# A minibinder against a GNAT family N-acetyltransferase

The target was a GNAT family N-acetyltransferase from Bacillales. Its site comprised a β-strand, the helices beside it and nearby loops, with hydrophobic side chains bordered by charged ones.

Target sequence: MYASWRLIKKTPVSLFHGLCIHKKALEDKDILHLIIEERTSHEPVGYIIIAGLENPNKSLELRRITIAKKGKGYGKEALKIIKNWVFHVFNANRLWLDVKEDNLRALRLYQKQGFVLEGTLRECIKNGDGYDSLHVMSILRGEYTE

Starting minibinder, 75 residues: MPEYRFYVPAEGGYNEVAVKLYNDEGKNPRVEIRVVSFDEDGKPRLYYRVLVPFKSEKEAEKFAKNFIKALLKQQ

The two are predicted to dock like this:
Amino acid sequence: MYASWRLIKKTPVSLFHGLCIHKKALEDKDILHLIIEERTSHEPVGYIIIAGLENPNKSLELRRITIAKKGKGYGKEALKIIKNWVFHVFNANRLWLDVKEDNLRALRLYQKQGFVLEGTLRECIKNGDGYDSLHVMSILRGEYTE
Amino acid sequence: MPEYRFYVPAEGGYNEVAVKLYNDEGKNPRVEIRVVSFDEDGKPRLYYRVLVPFKSEKEAEKFAKNFIKALLKQQ
């Protein structure tokens, strides 16, 4: 899904010191939260949601990736951290995502990071007078190198 | 809640890794992992945290122990 930087604004300390991500989000045991911050300011520059921690098929979803400062390599670094946690720490078999067909920048980044196109969900999202398609991409444990 | 801190070898320097258990008044047991990566000049380059949820404090403690054991083997 299209990602943009959005803080959890209703919890004023949600991205500071690991406190107060929206209380409801913390109660979901299927969800991993990863926050990237500037060390000195503690300003959040990335927020990631991984789903499927309880999935018996060992298939985890990169559900959300939001990077506040684009063009600075944070996306590449975030994906490296995500792959390490998914495959090394959680011992998953598969990490998958979807991305809008016209988001060529993200598509190229995912391909460079080892994600493989599995297929396209045709016209699955209404967008004004038309519809958008989503590419489904994945990387398998056997393809992961780090 | 105690916080355990480790320094783990990494490409071009070290990662500082901190492990802390949270329980939010018994409602949201979780482990927080904070990482700081240092570049070749010894300056912090990237800071991130991961929040891992658990159904109970006992499960969170088990995860934290195993994670710490793995970190100690890297030293």

All structures and effects on binding came from computation, and none was measured.

In the starting model, strand 4 of the binder paired with the target's strand. Binder Y47, R49 and L51 made backbone hydrogen bonds to target E37, I35 and H33, respectively, while the binder's helix rested on target W85 and V89. Each mutant was compared with its parent, the best design at the time. Substitutions always refer to the binder.

## Strand 4 and a binder loop

When L46M was put into the binder, predicted affinity for the target fell sharply. L46, on strand 4, had rested against target I36 and Y74, but the mutant could not be placed reliably on the target. Methionine kept the hydrophobic character in a longer, more flexible chain, and without a dependable pose the reason it fared so badly in this parent was unclear.

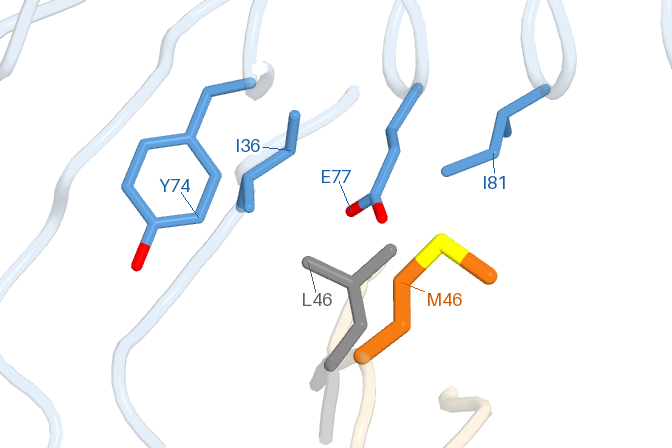
L46M beside target I36, Y74, E77 and I81, with the old side chain in gray, the new one in orange and target residues in blue. Each close-up shows one of several predicted models, with close polar atoms joined by dashes; the discussion ignores those that don't recur across predictions.

The P53V form of the binder was predicted to grip the target far less tightly. P53, further along strand 4, had touched target K29, I31 and L53, whereas valine gave no trustworthy pose. Valine is similar in size to proline, so it may have given up the ring's fit and backbone restraint without reaching anything new.

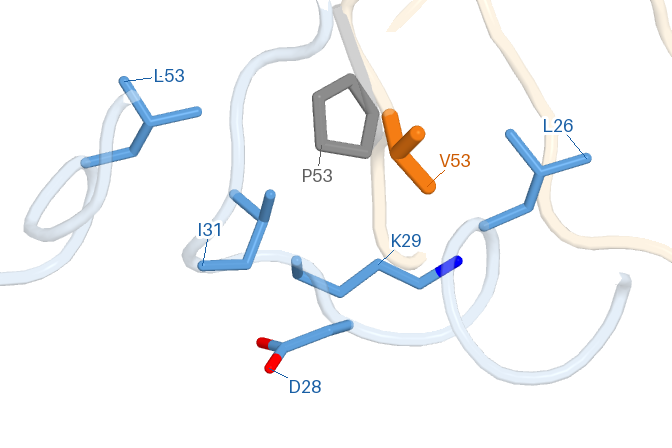
P53V with target L26, D28, K29, I31 and L53.

Next came P29L, which worsened computed binding greatly. The binder's P29 lay in a loop and only grazed target K29, and with leucine there the complex was no longer well defined. So slight a contact hardly explained the loss; the proline may have mattered more for the shape of its loop.

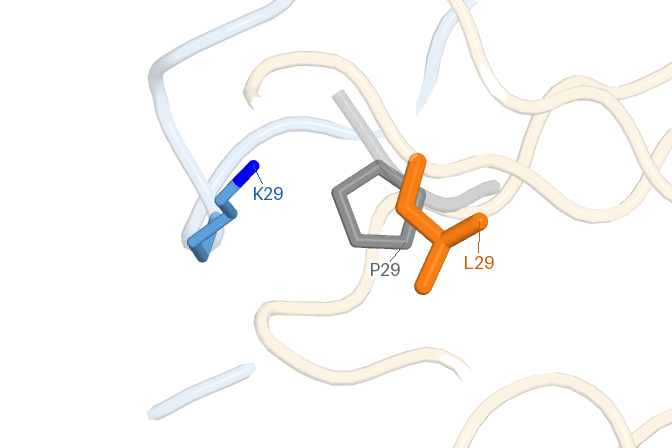
P29L in the binder, near target K29.

The L46F mutant, modelled in complex with the target, was seemingly a much weaker binder. Leucine's contacts with target I36 and Y74 gave way to an uncertain placement of the whole binder. A broad, rigid ring may have been hard to accommodate there, although no reliable structure showed a clash.

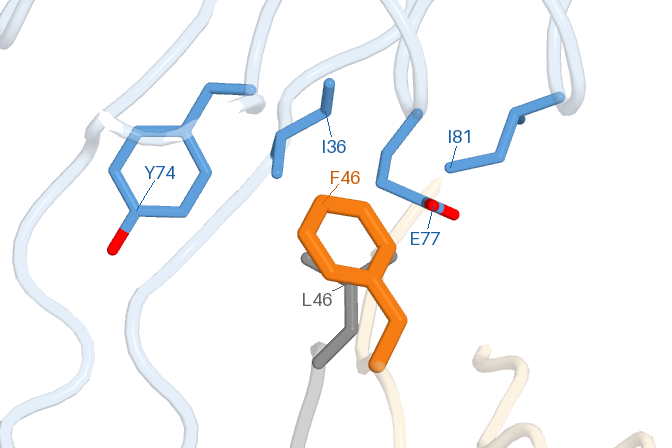
L46F with target I36, Y74, E77 and I81.

Set against the parent, the L46N mutant was predicted to bind far more weakly. It too lacked a dependable pose. Asparagine resembles leucine in shape, but its amide needs hydrogen-bond partners and probably made a poor neighbour for target I36 and the ring of Y74. The starting design remained the parent.

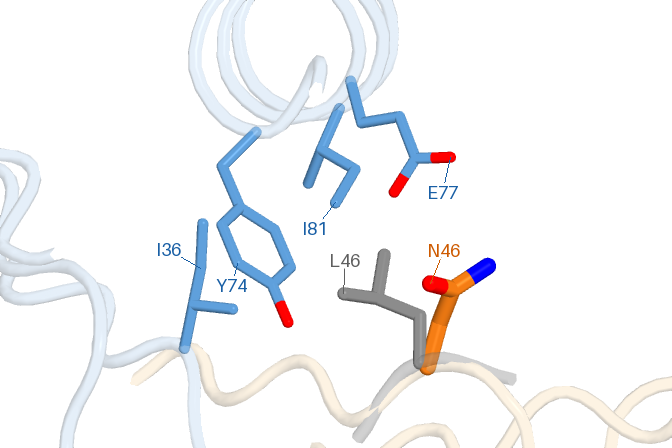
L46N alongside target I36, Y74, E77 and I81.

## Strand 3 and the binder's helix

When V35G was put into the binder, predicted affinity rose. Neither valine nor glycine at this strand 3 position kept a steady contact with the target, but the pose shifted. Binder R34 gained a salt bridge to target E37, and binder R45 settled against target E77 while approaching the like charge of target K80. Binder P44 and Y48 lost their packing with target R39 and I36, respectively, and the backbone bond from binder L51 to target H33 disappeared.

The benefit seemed indirect: removing the side chain may have let the sheet settle differently on the target. V35G was carried forward.

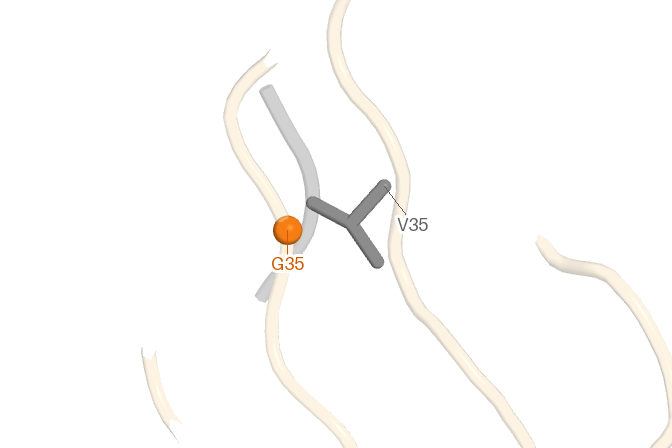
V35G, with no target residue near enough to draw.

The F63V form was expected to hold the target far less tightly than this new parent. F63, on the helix, had leaned on target F90, and the mutant had no reliable pose. Valine probably could not span the distance or replace the broad contact between aromatic side chains.

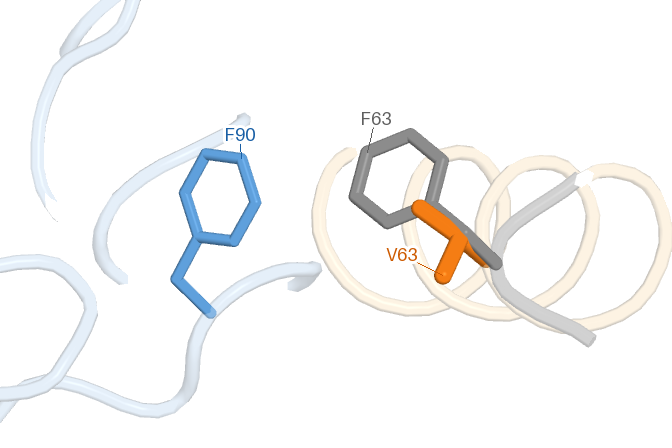
F63V next to target F90.

F67L, a turn further along the helix, also made modelled binding much worse. F67 had lain against target W85 and V89, but with leucine the binder's position became uncertain. Hydrophobic character alone was apparently insufficient, which suggested that the ring's size and flat face mattered.

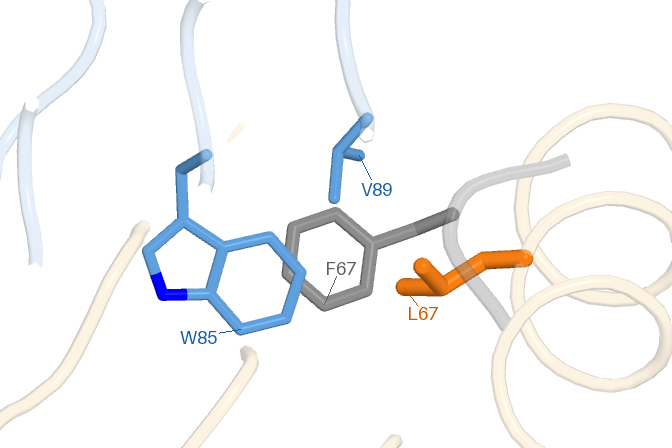
F67L with target W85 and V89.

Modelled with the target, the L71V mutant appeared to be a weaker binder. L71 had reached from the helix to target V89, whereas the shorter valine made no lasting contact. The pose shifted, parting binder L46, P53 and F63 from target A78, L26 and F90, respectively. Gains elsewhere, including the return of the bond between binder L51 and target H33, did not compensate. Valine's shorter reach and lower preference for helices may both have contributed.

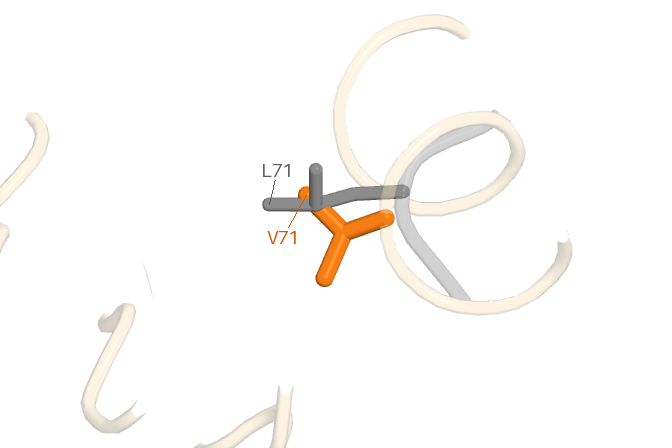
L71V, with no target residue close enough to be shown.

## Strand 4 and the loop leading into it

Compared with the parent, the L46I mutant bound more weakly in the prediction. Isoleucine touched target I36, Y74, E77 and A78, just as leucine did in this parent. However, the pose moved, binder R34 lost its salt bridge to target E37, and binder E11 came against the like charge of target E146. Branching nearer the backbone may have nudged the strand, with the cost appearing elsewhere.

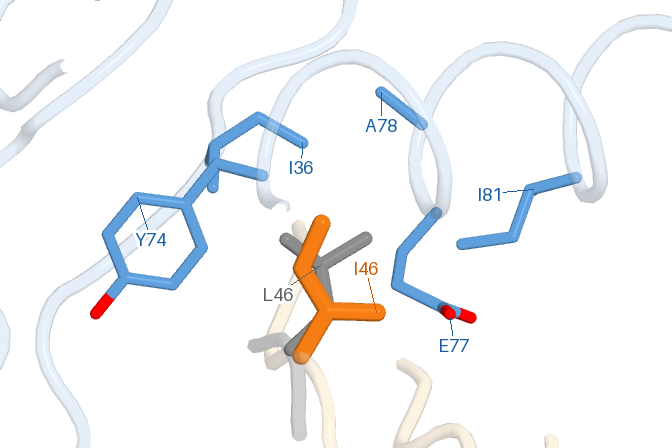
L46I among target I36, Y74, E77, A78 and I81.

With P53Y in the binder, computed affinity for the target rose. In this parent, proline had rested only on target L26. Tyrosine lay against both L26 and E27, and binder N28 gained a hydrogen bond to target E27. The large ring plausibly covered surface that a small side chain could not, though valine had been tried in a different parent. P53Y was kept alongside V35G.

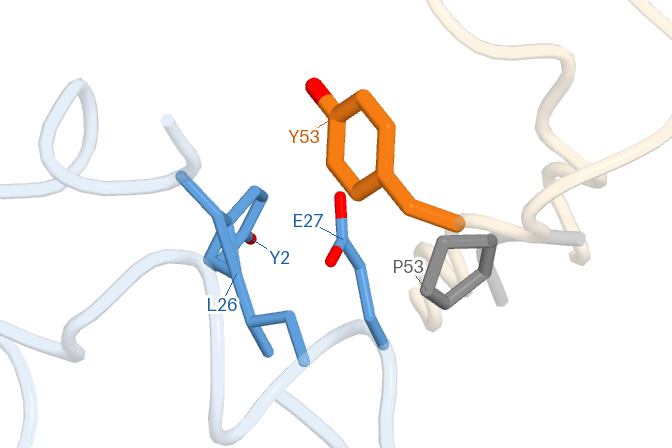
P53Y with target Y2, L26 and E27.

The P44E form was predicted to grip the target much less tightly. In the loop before strand 4, P44 had only brushed target R39, while glutamate formed a salt bridge with it. That favorable-looking contact did not explain the result. Losing proline's restraint on the loop may have cost more than the charge pair returned.

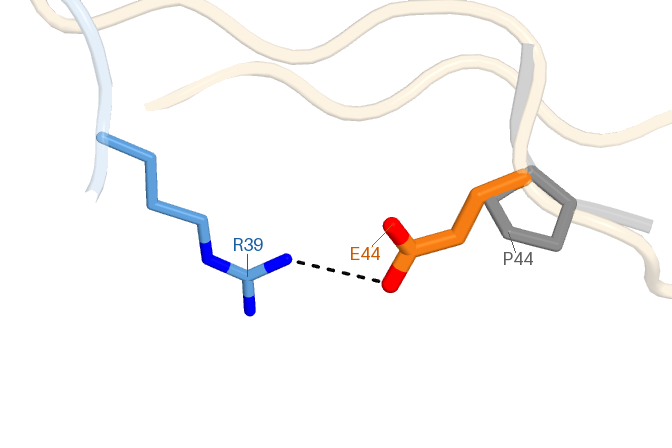
P44E beside target R39.

## Along the binder's helix

Then came A70M, which greatly worsened predicted binding. A70 had sat against target V89, but methionine held no steady contact and the binder adopted a different pose. The helix probably approached the target too closely there to admit a long side chain.

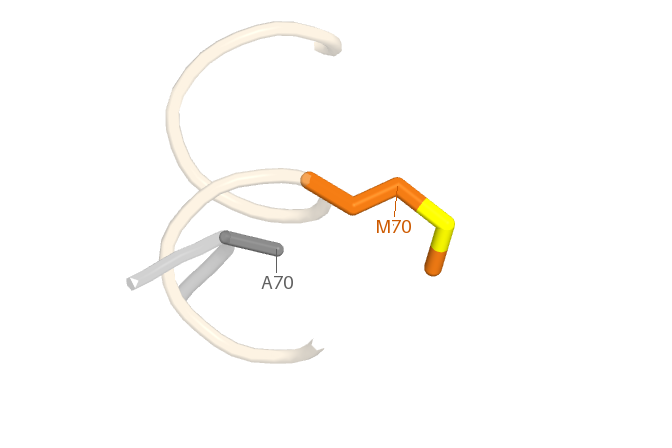
A70M, with no target residue within drawing distance.

The E59D mutant, modelled in the complex, seemed about the same as a binder. Aspartate kept the salt bridge that glutamate had made from the helix to target K29, although the hydrogen bond from binder N28 to target E27 was lost. Either length of acidic side chain appeared to serve, and the parent retained E59.

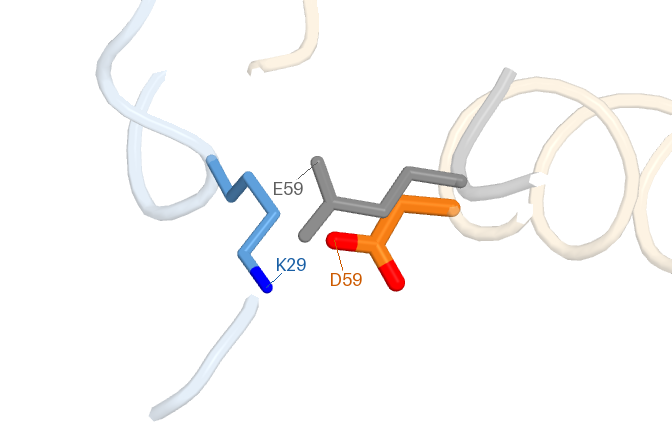
E59D next to target K29.

## Strand 4 at the target's strand and helix

Against the parent carrying V35G+P53Y, the L46M mutant was predicted to bind more tightly. Methionine met target I36, Y74, E77 and A78, as leucine had, so no new partner accounted for the gain. Its flexible chain may have fitted that surface more closely in the shifted pose.

The same substitution had been very damaging in the starting design. Its effect therefore depended on the background, although no mutant separated the roles of V35G and P53Y in the reversal. L46M was carried forward.

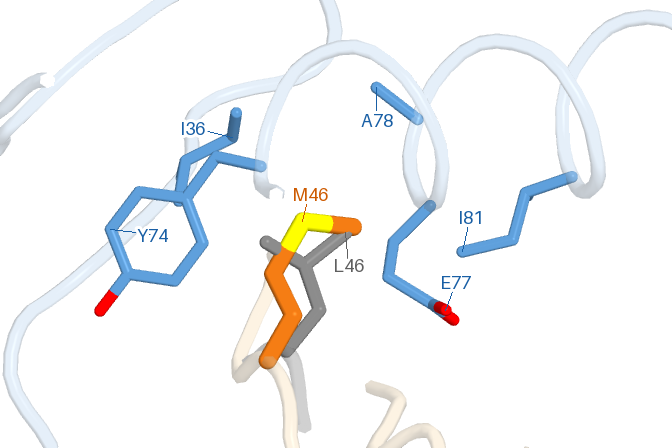
L46M among target I36, Y74, E77, A78 and I81.

When Y48L was put into the binder, predicted affinity fell steeply. Y48 had spread from strand 4 across target L34, I81 and W85, whereas leucine touched I36 and I81. The pose shifted, and hydrogen bonds from binder E11, Y47 and Y53 to target K80, R39 and L26, respectively, were lost. By bridging the target's strand and helix, the ring probably helped position the rest of the interface. The parent kept Y48.

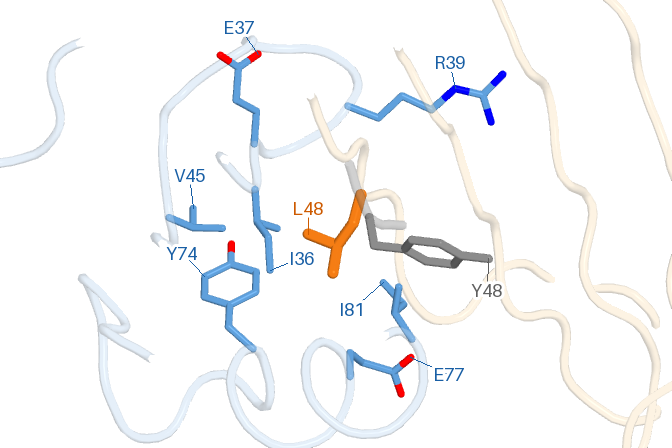
Y48L with nearby target residues, including I36, R39, Y74 and I81.

## The whole interface

The best design overall was V35G+P53Y+L46M. It was predicted to bind far better than the starting design, and its interface was modelled with confidence.

Final sequence: MPEYRFYVPAEGGYNEVAVKLYNDEGKNPRVEIRGVSFDEDGKPRMYYRVLVYFKSEKEAEKFAKNFIKALLKQQ

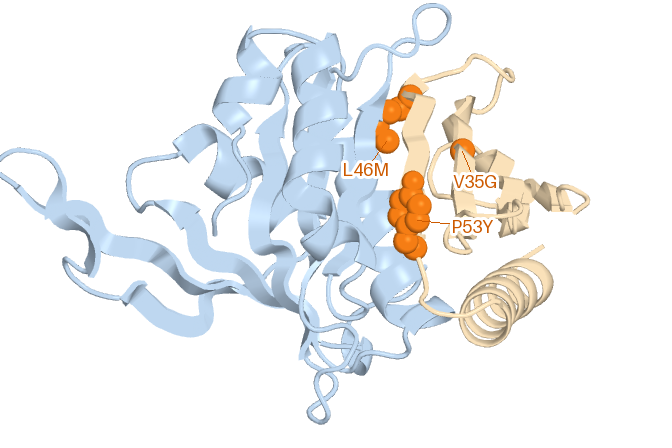
The final complex, with the target in pale blue, the binder in pale orange and the V35G, L46M and P53Y positions as orange spheres.

The predictions favored a binder that paired a strand with the target's, through backbone bonds from Y47 and R49 to target E37 and I35, and covered the hydrophobic surface alongside. On that strand they favored tyrosine at 48 against target L34, I81 and W85, and tyrosine at 53 against target L26 and E27. Binder position 46 did best with a nonpolar, non-aromatic side chain unbranched near the backbone: leucine at first, and methionine once G35 and Y53 were present. Glycine at 35 appeared to help through the pose it allowed.

On the binder's helix, the models preferred aromatic F63 and F67, small A70 and leucine at 71, around the patch formed by target W85, V89 and F90. At the border, binder R45 and R49 paired with target E77 and E37, and either acid at binder position 59 suited target K29. The predictions argued against shrinking the aromatic side chains at binder positions 48, 63 and 67, adding bulk at 70, placing a polar group at 46, or replacing loop prolines P29 and P44, even where doing so added a salt bridge.